# Nanobody variants against UPF0250 protein COB30_24000

Target, UPF0250 protein COB30_24000 from an Ectothiorhodospiraceae bacterium: MSTDDTDNNGKNNGINNGNNGDRATNRNHSDDLESVIKYPCEFPVKAMGKNDAQLEAAVLDIIHRHAPGLKEGAIKTRPSSNGKYLSITITITAQNRAQLDAIYQELTDCERVLMAL

Starting nanobody, numbered sequentially along the chain: EVQLLESGGGLVQPGGSLRLSCAASGRTSSIKRMGWFRQAPGKGREFVATINRSGDSTYYGDSVKGRFTISRDNSKNTAYLQMNSLRAEDTAVYYCAAKARGKPVSEGGEPGVYWGQGTQVTVSS

This is the structural model for those sequences.
């Protein structure tokens, strides 16, 4: 019947470290050095600013131009306790360092983004 | 790369004042905005204040507006947080942050921002 399609979860599926053996993936080298980030990877891009629709639109525009095709649930927002500020997290599948660097340079240049975290 | 060093934390009575400093070194010309965040035990990081390079754009968290003042001295690459009328609720570790161009993702911490190590402020009631 139809059980199987919802079963994308699981078993042993390489990209997610789904294989139990990923604990055995021997990360013992102090020499795995250059970058701690191995691509492709899920990367949470975070930005904070005043809580208005223009902040969210600006951040989404930057992300979409560099990482189109966001997955369901990729965007999470967290307003400050009184709602004046908004923290936005957009999880992307980052393909390489240049992509992430480009995103963060635009966030840094964006005046609506008070901090890119 | 940019390093941030906070100072000025300590123990103070309610109603008292403290001034925090955050001295930046390294590639300081890349810094676009400096700011302060704080984290009380068991809580998330809370925005406190931020200031742009020219000093003409400042923002404050609502819990500190009117009591705290952020300023900077670009000749010393230093941001200051003057904290007046301190309350027990202001007890936290205070972190300096700098939004800077050119931070590679592979440097430690969050991309696009540098953090100091934090300085403890304790307001005892």
């Amino acid at each position: 019947m139809s059980t199987d399609d919802t079963d994308n979860n699981g078993k042993n599926n390489g990209i997610n470290n789904g294989n139990n053996g990923d604990r055995a993936t021997n990360r013992n080298h102090s020499d795995d050095l250059e970058s701690v980030i191995k691509y492709p990877c899920e990367f949470p891009v975070k930005a904070m600013g005043k809580n208005d629709a223009q902040l969210e639109a600006a951040v989404l525009d930057i992300i979409h131009r560099h990482a189109p095709g966001l997955k369901e649930g990729a965007i999470k927002t967290r307003p400050s306790s009184n709602g004046k500020y908004l923290s936005i997290t957009i999880t992307i599948t980052a393909q390489n360092r240049a992509q992430l660097d480009a995103i963060y340079q635009e966030l840094t240049d964006c005046e609506r983004v008070l901090m890119a975290l | 790369e940019v390093q941030l060093l906070e100072s000025g934390g300590g123990l103070v009575q309610p109603g008292g004042s403290l001034r925090l400093s955050c001295a930046a070194s390294g590639r300081t010309s890349s810094i676009k905005r400096m700011g302060w965040f704080r984290q009380a035990p068991g809580k998330g990081r809370e925005f406190v204040a931020t200031i742009n390079r020219s000093g003409d754009s400042t923002y404050y968290g609502d819990s500190v507006k009117g009591r705290f003042t952020i300023s900077r001295d670009n000749s010393k690459n230093t941001a200051y947080l003057q904290m007046n009328s301190l309350r027990a609720e202001d007890t936290a570790v205070y972190y300096c942050a700098a939004k800077a161009r050119g931070k590679p993702v592979s440097e430690g911490g969050e991309p696009g921002v540098y953090w100091g190590q934090g300085t403890q402020v304790t307001v005892s009631s």

All structures and changes in binding reported here are computed, not measured.

## Variant 1

The replacements are Y to R at position 59 (CDR2) and R to K at 101 (CDR3). Y59 rests against target K50 and L114, and R101 forms a salt bridge with target D109. From what the model says, the pair likely diminishes binding greatly. No reliable pose emerges. Arginine may be repelled by target K50, though the shorter lysine could also contribute.

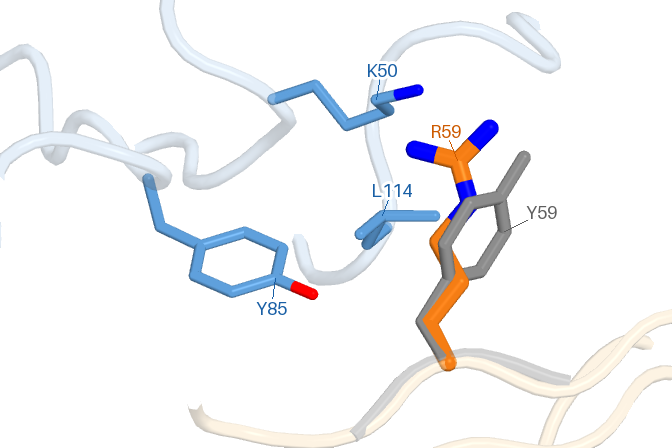
Y to R at 59 beside target K50, Y85 and L114, with the old side chain gray, the new one orange and target residues blue. Here and below, any dashes link polar atoms that lie close in one sampled model; some don't hold up in repeat predictions, and the text doesn't count them.

## Variant 2

CDR3 takes P to A at position 111 and V to W at 113. The proline contacts target F43 and Y104, and the valine target A116. With both installed, the nanobody is predicted to be about equivalent to the starting reference. A111 keeps only Y104, while W113 spreads across target V113, M115 and A116. Lost and gained packing may cancel. Neither is kept.

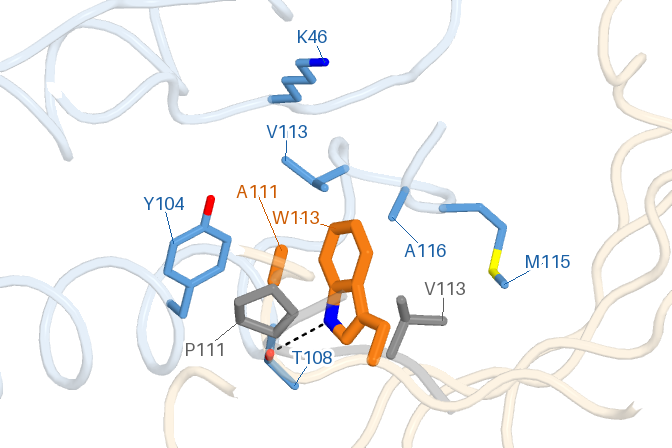
P to A at 111 and V to W at 113, with target Y104, V113, M115 and A116.

## Variant 3

CDR3 takes G to D at position 108 and G to N at 112. G108 has no stable contact, and G112 grazes target Y104 and T108. The predicted consequence is strengthened binding. N112 hydrogen-bonds to target T108 and the Y104 backbone, D108 only brushes target E34, and the shifted pose pairs binder R33 with target E111. These polar contacts may explain the gain. This becomes the reference.

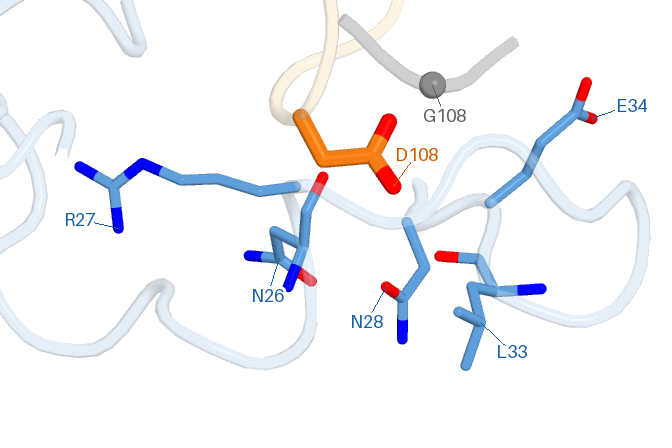
G to D at 108, with target R27, L33 and E34.

## Variant 4

Next are E to P at position 107 and D to G at 108. E107 lies against target S35 and I37, while D108 skims target E34. The pair is predicted to hurt binding badly, and the model cannot place the binder with confidence. Proline may force an unsuitable bend on CDR3, though its effect is not isolated.

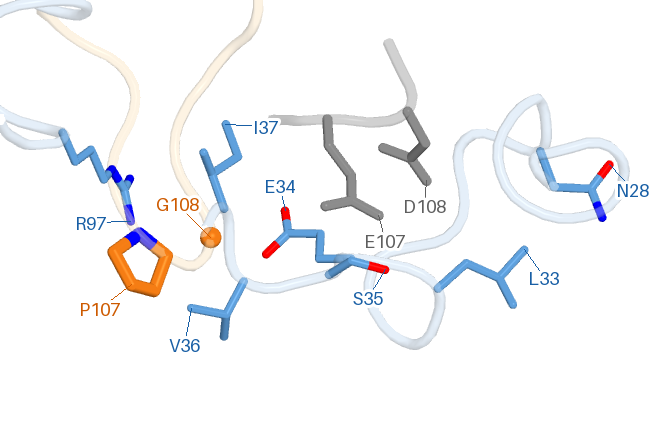
E to P at 107 and D to G at 108, with target E34, S35 and I37.

## Variant 5

CDR3 takes V to I at position 105 and G to L at 109. V105 nestles against target F43, L100 and Y104, its backbone hydrogen-bonded to target D101; G109 has no lasting contact. The pair likely disfavors complex formation strongly. No dependable pose results. The hydrophobic patch may lack room for isoleucine, or the loop may need glycine's flexibility.

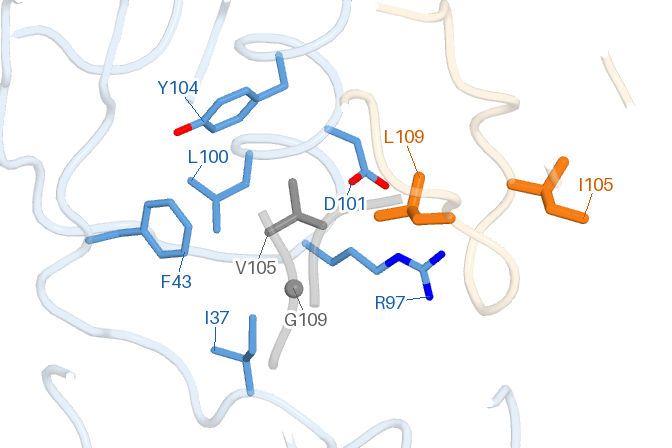
V to I at 105 and G to L at 109, with target F43, L100, D101 and Y104.

## Variant 6

The replacements are Y to D at position 59 and D to I at 108. Y59 contacts target K50 and L114, and D108 lightly touches target E34. From what the model says, binding likely falls sharply. The pose is uncertain. Aspartate could complement K50's charge, but probably cannot replace a ring against L114; isoleucine's share is unknown.

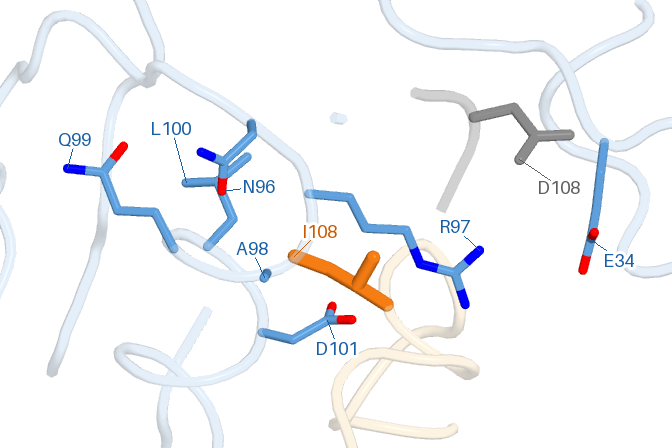
D to I at 108, with target E34, R97 and D101.

## Variant 7

CDR3 takes N to G at position 112 and V to A at 113. N112 hydrogen-bonds to target Y104 and T108, and binder V113 contacts target M115. With both installed, the nanobody is predicted to be a far superior binder. G112 gives up the hydrogen bonds, while A113 still meets M115. Binder A97 and W115 regain their starting contacts with target M115 and L117, and the bridge to target E111 disappears. Smaller side chains may let the binder settle better against this hydrophobic strand. This becomes the reference.

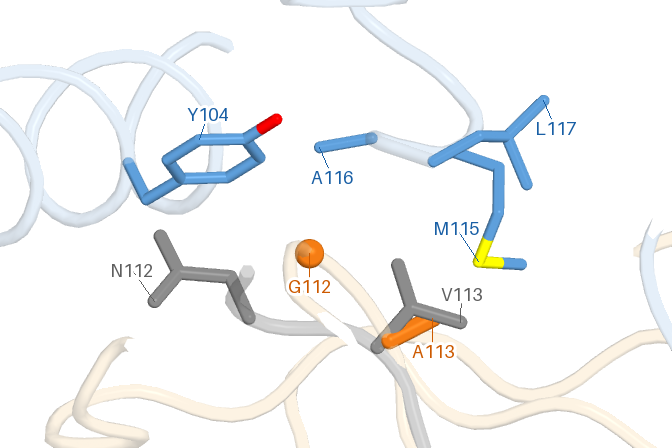
N to G at 112 and V to A at 113, with target Y104, M115, A116 and L117.

## Variant 8

CDR3 takes R to G at position 101 and E to R at 107. R101 lies along target Q105 and pairs with target D109; E107 grazes target V36. The predicted consequence is greatly weakened binding. G101 only skims target T108 and D109, and R107 meets target L33. The lost salt bridge may be responsible, as may a new positive charge near the target's arginines.

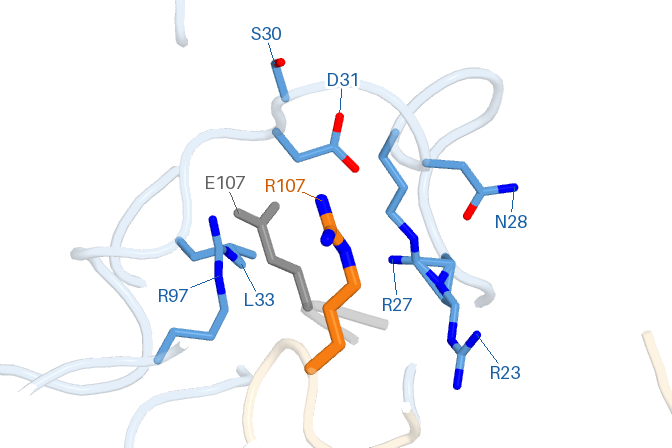
E to R at 107, with target R23, R27, L33 and R97.

## Variant 9

Consider Y to W at position 59 and K to P at 99 (CDR3). Y59 contacts target K50, Y85 and L114, while K99 hydrogen-bonds to the backbone of target T108, C110 and V113. The pair is predicted to hurt binding severely, leaving no credible pose. Proline cannot donate those hydrogen bonds, a plausible cause, although the larger ring may contribute.

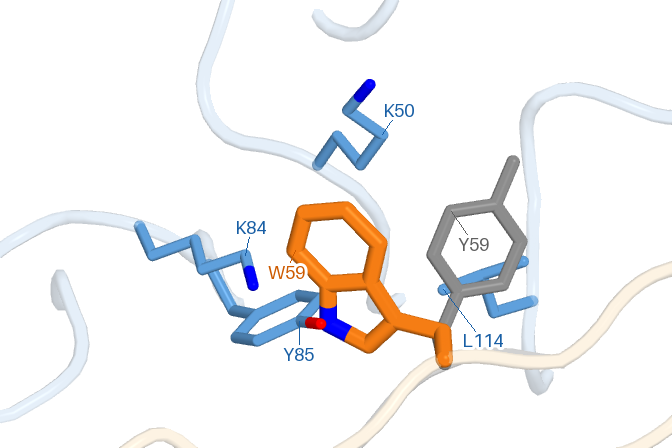
Y to W at 59, with target K50, Y85 and L114.

## Variant 10

The replacements are K to S at position 99 and R to G at 101. K99 binds the target backbone around C110, and R101 pairs with target D109. The change likely disfavors complex formation heavily. No convincing pose is found. Both positive charges leave this helix end together, and serine is probably too short to reach the carbonyls.

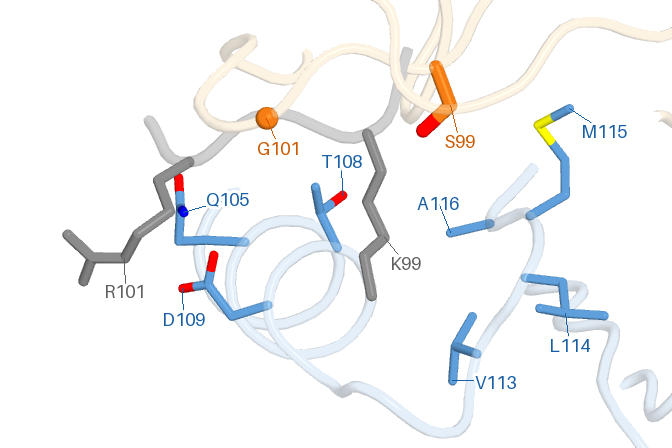
K to S at 99 and R to G at 101, with target T108, D109 and V113.

## Variant 11

Here Y to W at position 59 accompanies S to E at 106 (CDR3). Y59 contacts target K50, Y85 and L114; S106 brushes target S35 and I37. From what the model says, the pair likely diminishes binding. W59 loses Y85, E106 only grazes target R97, and binder P111 leaves target F43. The lost aromatic contacts may account for the decline.

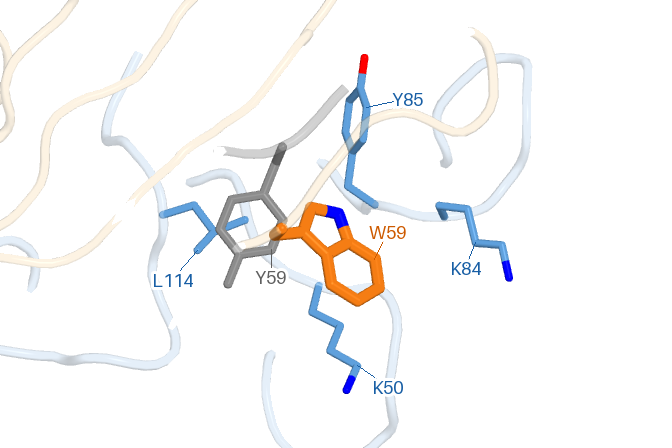
Y to W at 59, with target K50, K84, Y85 and L114.

## Variant 12

The replacements are R to F at position 33 (CDR1) and G to H at 102 (CDR3). R33 leans on target L114, and G102's backbone hydrogen-bonds to target Q105. With both installed, the nanobody is predicted to be a far inferior binder. Its placement is unreliable. Histidine may crowd the target helix, or phenylalanine may suit the neighborhood of target E111 poorly.

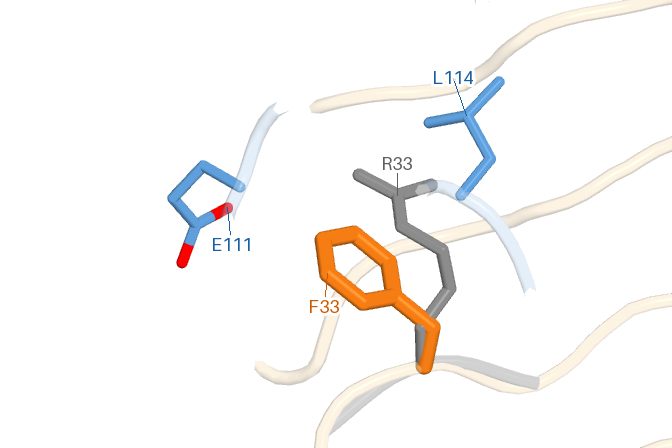
R to F at 33, with target E111 and L114.

## Variant 13

The replacements are Y to F at position 59 and A to D at 97 (CDR3). Y59 contacts target K50, Y85 and L114, and A97 target M115. The predicted consequence is much weaker binding, despite new salt bridges to target K84 and E111. F59 loses Y85, D97 stays against M115, and binder W115 leaves target L117. Pressing a charge against methionine is probably costly.

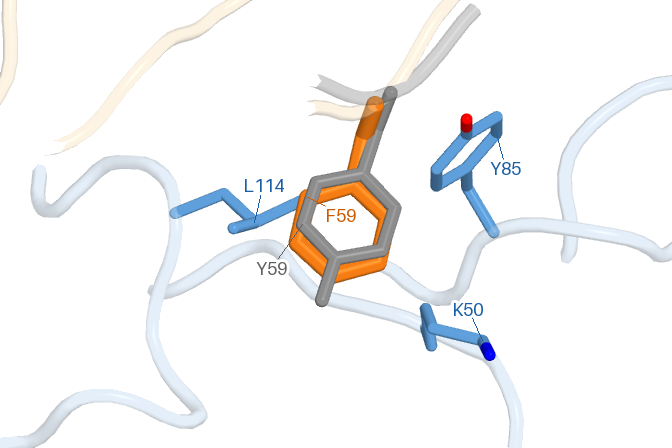
Y to F at 59, with target K50, Y85 and L114.

## Variant 14

Next are V to N at position 105 and D to Q at 108. V105 sits against target F43, L100 and Y104, while D108 has no consistent partner. The pair is predicted to hurt binding. N105 leaves the patch, loses the backbone hydrogen bond to target D101 and only brushes target R97; Q108 grazes target V36. A polar amide probably suits that nonpolar surface poorly.

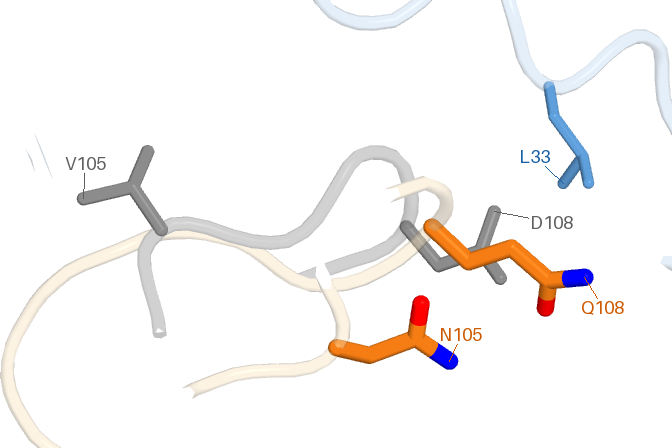
V to N at 105 and D to Q at 108, with target L33.

## Variant 15

CDR3 takes S to D at position 106 and D to G at 108. S106 skims target S35 and I37, and D108 has no stable contact. The pair likely favors complex formation. D106 forms a salt bridge with target R97, G108 remains free, and binder K32 reaches target T108. The negative charge seems to have moved to where it has a partner, though the replacements are not tested separately. This becomes the reference.

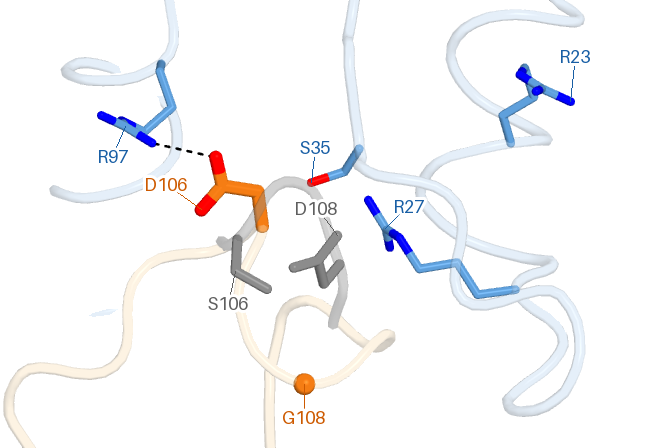
S to D at 106 and D to G at 108, with target R23, R27, S35 and R97.

## Variant 16

The replacements are Y to F at position 59 and A to P at 100 (CDR3). Y59 contacts target K50, Y85 and L114; A100 grazes target T108. From what the model says, the pair likely diminishes binding greatly. No trustworthy pose emerges. Proline may distort the backbone beside binder K99, and the missing tyrosine hydroxyl may also matter.

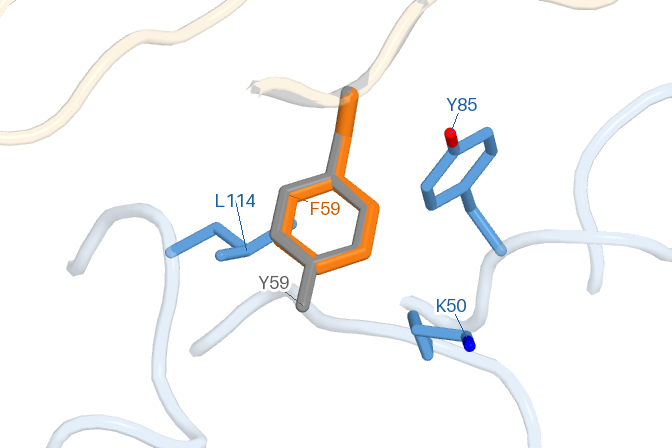
Y to F at 59, with target K50, Y85 and L114.

## The final design

Variant 15 is the best overall, with a confidently modelled interface and predicted binding far better than the start. Positions 108 and 112 have returned to glycine, leaving only S to D at 106 and V to A at 113.

Final sequence: EVQLLESGGGLVQPGGSLRLSCAASGRTSSIKRMGWFRQAPGKGREFVATINRSGDSTYYGDSVKGRFTISRDNSKNTAYLQMNSLRAEDTAVYYCAAKARGKPVDEGGEPGAYWGQGTQVTVSS

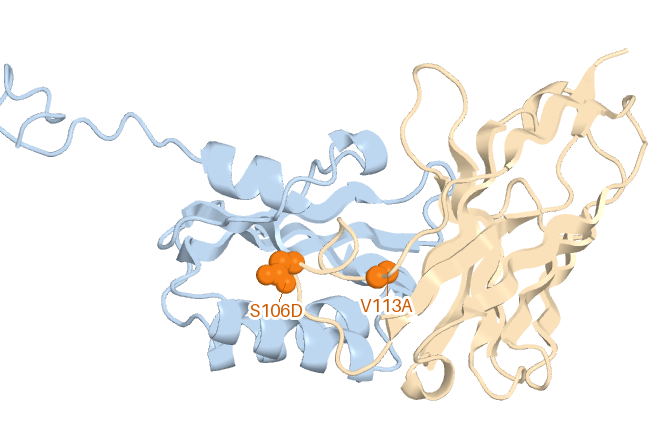
The final complex, with the target pale blue, the binder pale orange and side chains that differ from the start as orange spheres.

## What this target wants

The predictions favor nonpolar cover for the target's strands: binder F37 and F47 on M48, small A97 and A113 on M115, and W115 on L117. They favor tyrosine at binder 59, against target K50, Y85 and L114, and compact V105 and P111 around target Y104.

Charge is favored where it has a partner: binder K99 at the backbone around target C110, D106 at target R97, and D62 at target K84. Binder R101 also seems worth keeping, although its bridge to target D109 is not evident in the final model.

The predictions disfavor replacing binder Y59 or K99, charge at 97, asparagine or isoleucine at 105, proline at 99, 100 or 107, and bulk at 102 or 109. Every variant pairs two replacements, so these single-position preferences remain inferences.